Researcher: The target is a bacterial putative heavy-metal chelation domain-containing protein: MDFKTEFSTLWQSRERFKKIAQSHDLLDTAVIILVKTLSPEEAIGKPGRRDFPIVVGKERVIEAEFQGAKAHAFTDTPKEFIGKLREAIALSLLTNGGRAIFIAAMNAVLKHLHIIRSTLHCRDNEPEQCAKEISAHIKDKYGAQKVGLIGLNPAILESLCDTFGADNVKVNDLNRQNIGSVKYGVKVWDGNIMAEQLAENSDLILLTGTTFVNGTFDRIWKAIQFYQKQYLIYGVTSAGICELMGLNRICPYGRV

The starting minibinder is: MPRSEFSESLRDAIRRFLAHHPGIRRAFARGDDAEIESYFRGSDVLSAEQLDYLFAHRDELLA

Structure prediction before any mutation:
């Protein structure tokens, strides 16, 4: 993170969220965040998806619970938390851990208030079905022919390649073990340096909500705006921030 | 001291945390306060205020 986060999209969502929490007298109510252990099926889908072992060990799920409402966030820096909501809101947004805790807490509170609904990650074979629905949605609604995927999700990458052809799909990732490899006929680009090139070479940018956790979202967003490209943010992690900031999200199999 | 909504919600959250971490719960029940303090200090899970609450309410939290 090269800059102060005080005007980032996430920082702006926190300012909006603070007002909502205050207006409902929720700032002094406890929130708990626990690291969830994923089964292999929850992490990579059913046995038989052969190229997924590389990605399974890098991101974890944290689960926030607030007044019985549960919500998930994916992070490479999982941390547990117990405290008042005001304390979770006050955490620094300069670290992945602080961002993850705030995002998970925000999602749980917004679910509690019925402002968002589907906040739990999908299970078992739902990642493959989710990926197919995302690819079909992009093709049918946006008419895109070239798709850039930010954040390596193997089910989504495979489905995009099946739908659009590997030559029409670009992907980047931050995991050094994935960068430079070839998956489903697509070379994985370095997300630290190639976000602009991916955006320039795509009609639509499909990006993981974990870009809010790892602090890369605003650079990608600037590239999307500069090149005037269409976009969708996928997954449960961004449910709250997309609602509060009016951003386009897709999460067909997020659980309630 | 009368209970507040925060005090009850914090107690329930700590109980859920201990249920999620049975090894830590067993160490807490044994009175291994140095081990418990070292664990929480290294993990940043509880603030100093919340750690003080944990030790002050051991019997209630283990009940």
């Amino acid at each position: 993170m090269d800059f102060k986060t005080e005007f980032s999209t996430l920082w702006q969502s926190r300012e909006r969220f603070k007002k909502i929490a205050q207006s409902h007298d929720l700032l002094d109510t406890a929130v708990i965040i626990l690291v969830k252990t994923l089964s292999p099926e929850e992490a990579i889908g059913k046995p038989g998806r052969r190229d997924f072992p590389i990605v399974v060990g890098k991101e974890r799920v944290i689960e926030a619970e607030f007044q019985g409402a549960k919500a998930h966030a994916f992070t490479d820096t999982p941390k547990e938390f117990i405290g008042k909501l005001r304390e979770a809101i006050a955490l620094s947004l300069l670290t992945n851990g602080g961002r993850a805790i705030f995002i998970a807490a925000m999602n749980a509170v917004l679910k509690h208030l019925h402002i968002i609904r589907s906040t739990l990650h999908c299970r078992d074979n739902e990642p493959e079905q989710c990926a197919k629905e995302i690819s079909a949605h992009i093709k049918d609604k946006y008419g895109a022919q070239k798709v850039g995927l930010i954040g390596l999700n193997p089910a989504i990458l495979e489905s995009l390649c099946d739908t659009f052809g590997a030559d029409n799909v670009k992907v980047n990732d931050l995991n050094r073990q994935n960068i430079g490899s070839v998956k489903y006929g697509v070379k994985v680009w370095d997300g630290n340096i190639m976000a602009e090139q991916l955006a320039e070479n795509s009609d639509l940018i499909l990006l993981t909500g974990t870009t809010f956790v790892n602090g890369t979202f605003d650079r990608i967003w600037k590239a999307i705006q500069f090149y005037q490209k269409q976009y969708l943010i996928y997954g449960v992690t961004s449910a709250g921030i997309c609602e509060l900031m009016g951003l386009n999200r897709i999460c067909p199999y997020g659980r309630v | 001291m009368p209970r507040s909504e925060f005090s009850e919600s914090l107690r329930d959250a700590i109980r859920r945390f201990l249920a999620h971490h049975p090894g830590i719960r067993r160490a807490f029940a044994r009175g291994d306060d140095a081990e418990i303090e070292s664990y929480f200090r290294g993990s940043d899970v509880l603030s100093a205020e919340q750690l003080d609450y944990l030790f002050a309410h051991r019997d209630e939290l283990l009940a």

Where is the site?

Modeller: Mostly on target strands, including Ala30, Ile32, Leu34 and Lys79 through Lys84, with neighbouring loops and helices. Every structure here, and every gain, loss or lack of effect, is computed rather than measured.

Researcher: What does V45D do in the binder's loop?

Modeller: Val45 has no assignable contacts, since the starting design has no reliable placement on the target. The mutant scores below the start. It cannot be placed either, so contacts offer no explanation.

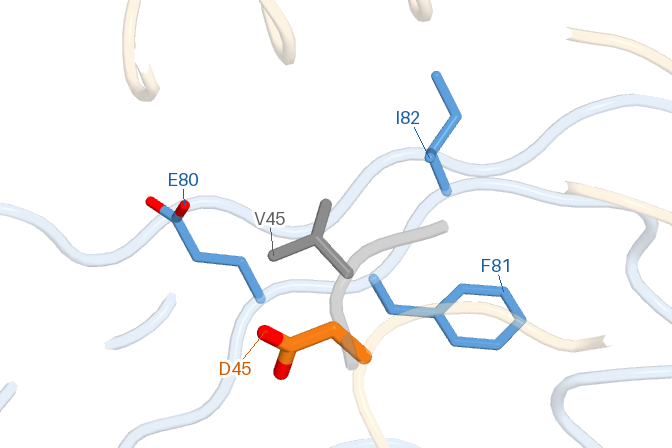
V45D near target Glu80, Phe81 and Ile82, with the old side chain gray, the new one orange and target residues blue. Dashes in these pictures mark polar contacts in a single prediction; the text goes by what most predictions agree on, which may be fewer bonds.

Researcher: What about L10M in helix 1 with S43V in the loop?

Modeller: Again, the old residues have no known partners. The pair is predicted to be advantageous, and this becomes the working design. The binder now has a defined pose, with Met10 against target Ala30 and Gly83, while Val43 makes no consistent contact. Flexible methionine may suit that shallow surface, though neither change is isolated.

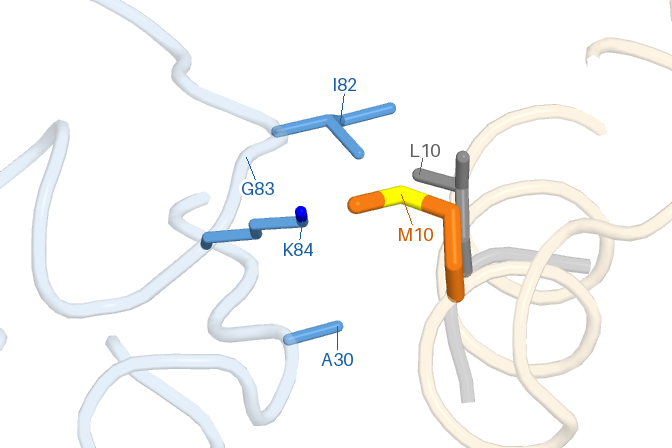
L10M beside target Ala30, Ile82, Gly83 and Lys84.

Researcher: And A13I with V45T?

Modeller: Ala13, in helix 1, rests on target Ile32, and Val45 on target Phe81 and Ile82. This mutant scores far below the working design. Its placement becomes uncertain, perhaps because isoleucine crowds the helix, although threonine may contribute.

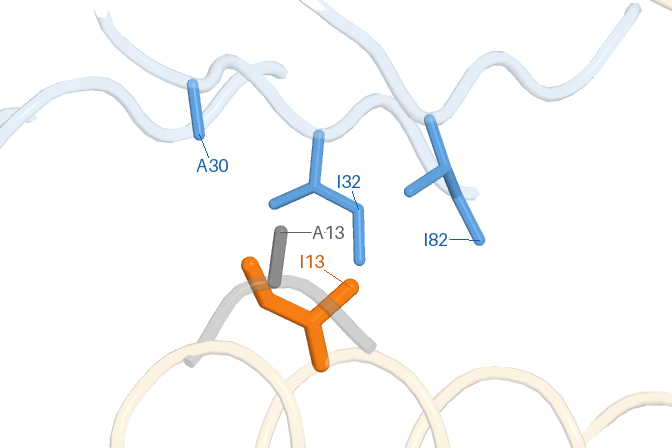
A13I with target Ala30, Ile32 and Ile82.

Researcher: How does A13V fare with Q50F?

Modeller: Ala13 meets target Ile32, while Gln50, in helix 4, grazes target Ile82 and Gly83. The combination is predicted to be damaging. No dependable pose remains. Branched valine could fit poorly, but so could the added ring.

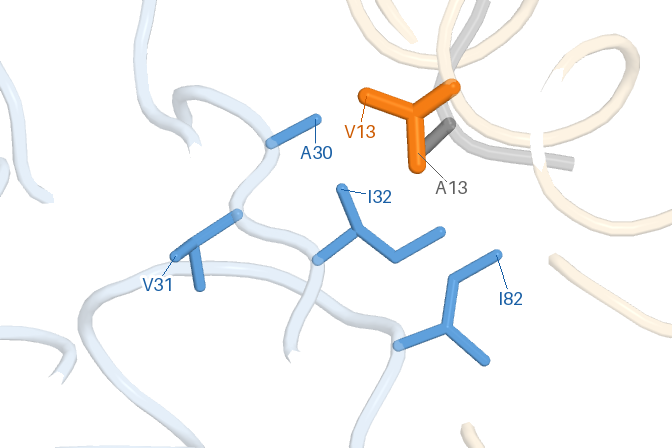
A13V near target Ala30, Val31, Ile32 and Ile82.

Researcher: And A13L alone?

Modeller: Replacing that same alanine on target Ile32 is predicted to be severely damaging. The binder no longer settles into a clear position. This isolated change suggests there is room for little more than a methyl group.

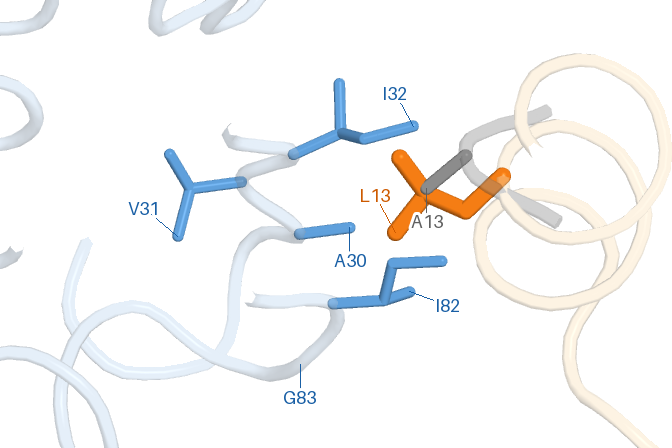
A13L beside target Ala30, Ile32 and Ile82.

Researcher: What happens with S9R, also in helix 1?

Modeller: Ser9 sits against target Ala30 and hydrogen-bonds to its backbone. The mutant scores far below the working design, with no trustworthy pose. Arginine is probably too long to reproduce a short hydroxyl's bond to the main chain.

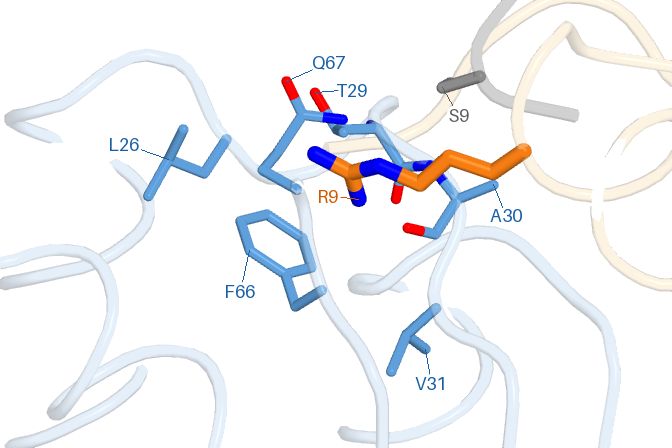
S9R with target Thr29, Ala30 and Gln67.

Researcher: What about H20I, further along that helix?

Modeller: His20 lies against target Leu34 and hydrogen-bonds to the backbone of target Val35. Isoleucine is predicted to be highly damaging. The placement is unresolved, possibly because isoleucine supplies neither the flat ring nor its polar nitrogens.

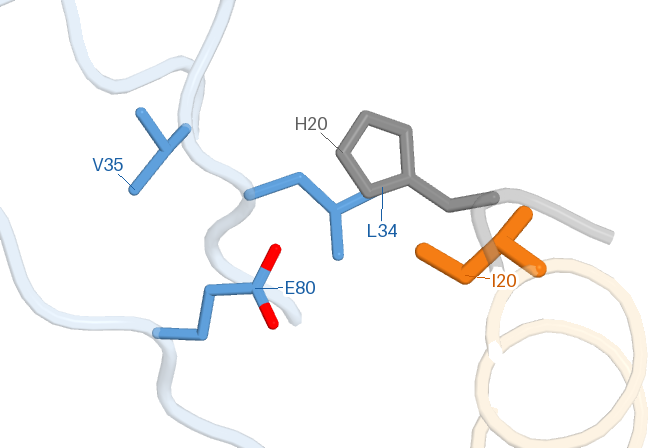
H20I near target Leu34, Val35 and Glu80.

Researcher: And S7D together with I14L?

Modeller: Neither Ser7, in a loop, nor Ile14, in helix 1, touches the target consistently. The mutant scores above the working design, and both changes carry forward. Asp7 brushes target Asp28, and Leu14 reaches target Ile82. The added hydrophobic contact may help, but the two contributions cannot be separated.

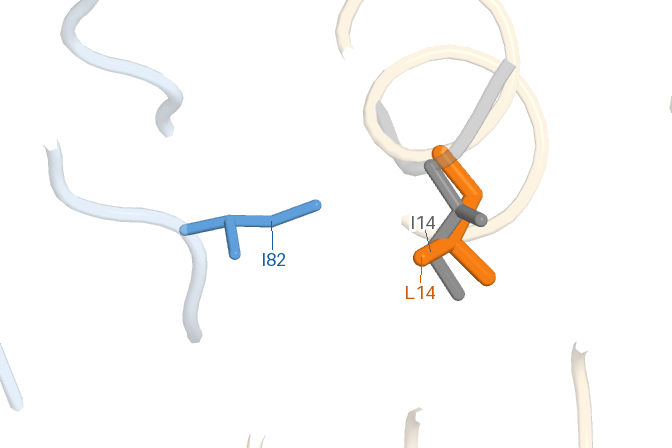
I14L beside target Ile82.

Researcher: What do A13Q and F17L do in helix 1?

Modeller: Ala13 now contacts target Ile32 and Ile82, while Phe17 skims those two and target Glu80. Together the changes are predicted to be very damaging, leaving no clear pose. Crowding at position 13 would fit the other replacements there, though Leu17 may share the blame.

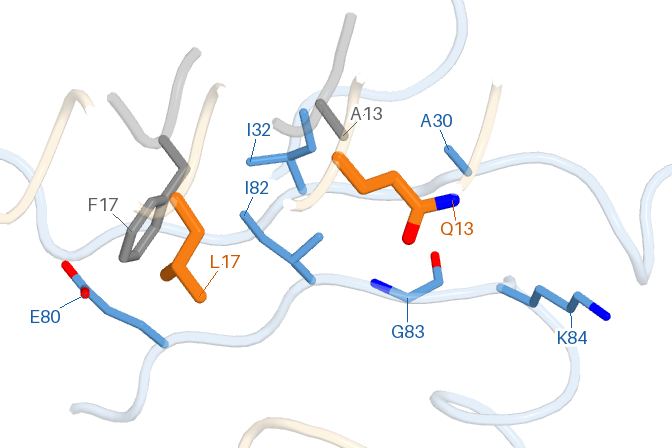
A13Q and F17L with target Ile32, Glu80 and Ile82.

Researcher: How about L46T in the loop?

Modeller: Leu46 leans on target Ile82. The mutant scores far below the working design. Thr46 only grazes that isoleucine, and the binder shifts. Binder Tyr39, Val43 and Asp44 gain contacts around target Lys79 and Glu80, but His20 loses its bond to target Val35, and Val45 leaves target Glu80. The lost packing and bond plausibly outweigh the gains.

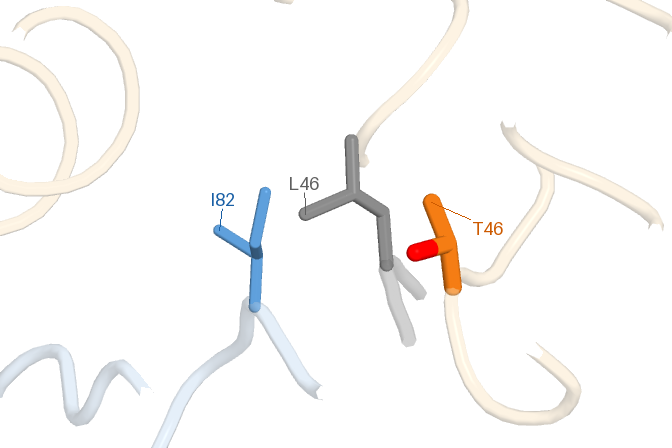
L46T near target Ile82, with the old binder laid onto the new pose.

Researcher: And V45S next door?

Modeller: Val45 lies against target Glu80 and Phe81. Serine is predicted to be damaging. It keeps only the Phe81 contact, so it may give up packing without offering anything in return.

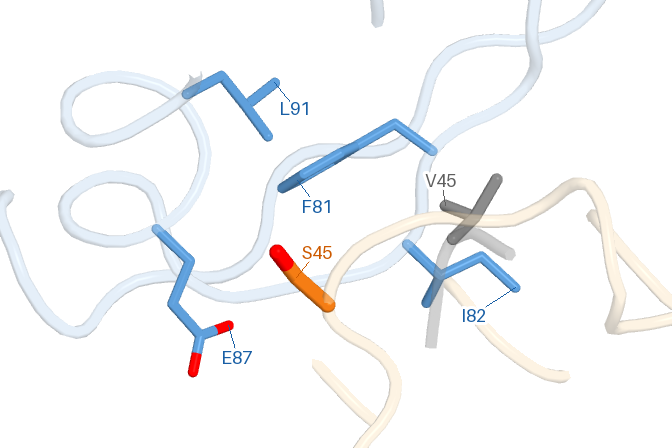
V45S near target Phe81, Ile82 and Glu87, with the old binder laid onto the new pose.

Researcher: What does S9Y do?

Modeller: Ser9 still nestles against target Ala30, bonded to its backbone. With tyrosine, the design scores far below the working design and cannot be placed reliably. A hydroxyl at the end of a bulky ring apparently cannot stand in for serine's.

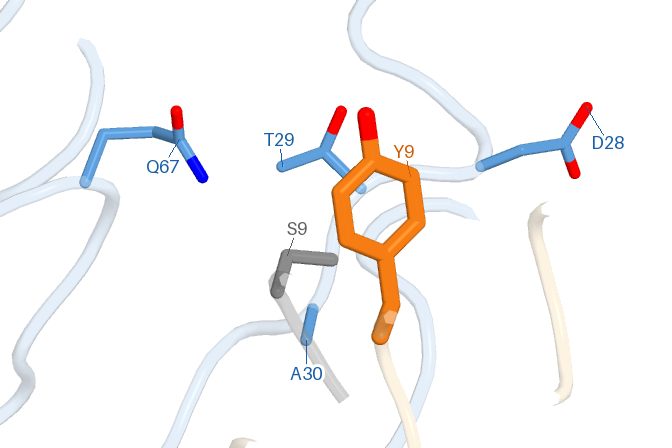
S9Y beside target Asp28, Thr29, Ala30 and Gln67.

Researcher: What about V45G?

Modeller: This removes the side chain touching target Glu80 and Phe81. It is predicted to be advantageous and joins the working design. The binder shifts, with Gly45 lightly touching target Phe81, Ile82, Gly83 and Glu87. Binder Phe17 settles onto target Ile32 and Glu80, and binder Tyr39 hydrogen-bonds to that glutamate. Meanwhile, Arg16 loses its packing against target Glu65, and His20 its bond to target Val35. Since aspartate and serine do not help here, glycine's backbone freedom may be what matters.

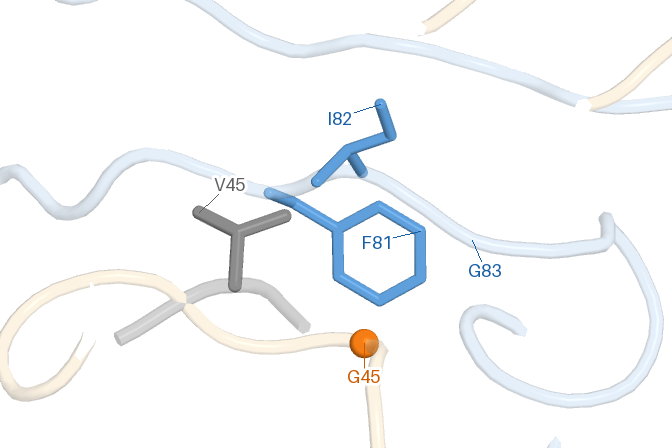
V45G near target Phe81, Ile82 and Gly83, with the old binder laid onto the new pose.

Researcher: And D44K with L46F, on either side?

Modeller: Asp44 contacts target Lys79, Phe81 and Ile101, forms a salt bridge with that lysine, and pairs backbone to backbone with target Glu80 and Ile82. Leu46 rests on target Ile82. The mutant is predicted to be strongly damaging. Neither new residue holds a contact, and binder Phe17, Tyr39 and Val43 lose interactions with target Glu80, although Ser9 gains target Thr29. Repulsion between the lysines could dislodge the loop, as could phenylalanine's bulk.

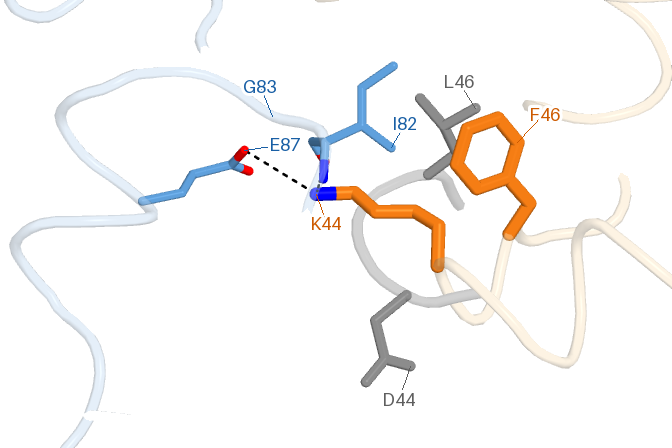
D44K and L46F near target Ile82, Gly83 and Glu87, with the old binder laid onto the new pose.

Researcher: How do M10F and F17Y fare?

Modeller: Met10 covers target Ala30, Gly83 and Lys84, and Phe17 covers target Ile32, Leu34, Glu80 and Ile82. The pair scores far below the working design. Phe10 merely skims target Ala30 and Ile82. Tyr17 hydrogen-bonds to target Glu80 but leaves Ile32, and Asp44 loses packing against target Lys79. The new bond seemingly cannot repay the poorer fit, which either change might cause.

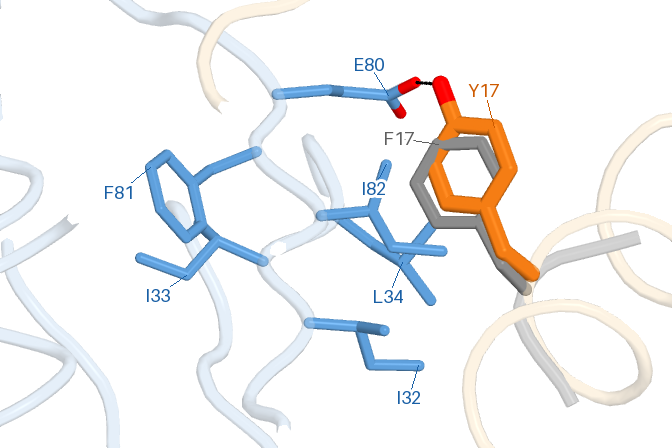
F17Y with target Ile32, Leu34, Glu80 and Ile82.

Researcher: And F17V by itself?

Modeller: Phe17 starts with those same contacts. This mutant scores above the working design and replaces it. Val17 keeps target Ile32 and Ile82. Binder Phe40 gains packing against Ile82 as binder Leu14 and Leu46 lose theirs, Ser9 meets target Thr29, and Gly42 makes a backbone hydrogen bond to target Lys79. A compact hydrophobic residue may let helix 3 approach more closely.

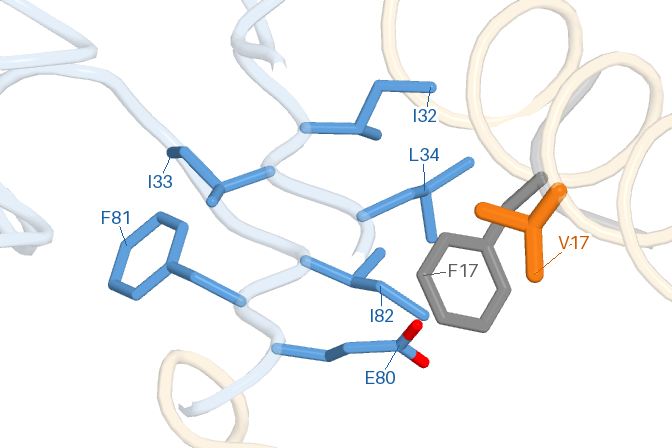
F17V with target Ile32, Leu34, Glu80 and Ile82.

Researcher: Which design is best overall?

Modeller: The one carrying S7D, L10M, I14L, F17V, S43V and V45G. It scores far above the start and has a confidently predicted interface: MPRSEFDESMRDALRRVLAHHPGIRRAFARGDDAEIESYFRGVDGLSAEQLDYLFAHRDELLA

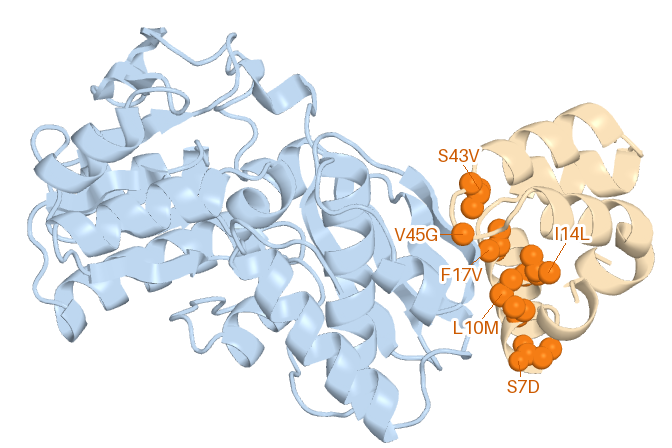
The final complex, with the target pale blue, the binder pale orange and side chains that differ from the start as orange spheres.

Researcher: What does this target want from a binder?

Modeller: The predictions favor a closely fitting helix 1. That means small Ser9 bonded to the backbone of target Ala30, flexible Met10 over target Ala30, Gly83 and Lys84, alanine at 13, compact Val17 against target Ile32 and Ile82, and His20 on target Leu34.

They also favor a loop running along the target's Lys79 to Ile82 strand, with hydrophobic Val43, backbone pairing through Asp44 and glycine at 45, supported by binder Phe40. Polar contacts surround this core: binder Asp7 and Arg16 form salt bridges with target Lys84 and Glu65 respectively, while binder His21 and Tyr39 hydrogen-bond to target Glu80, though their individual worth is untested.

In the binder, the predictions argue against bulk at 9 or 13, isoleucine at 20, aspartate or serine at 45, and threonine at 46. Phenylalanine at 10 or 46, tyrosine at 17 and lysine at 44 also look unfavorable, but only on the evidence of paired changes.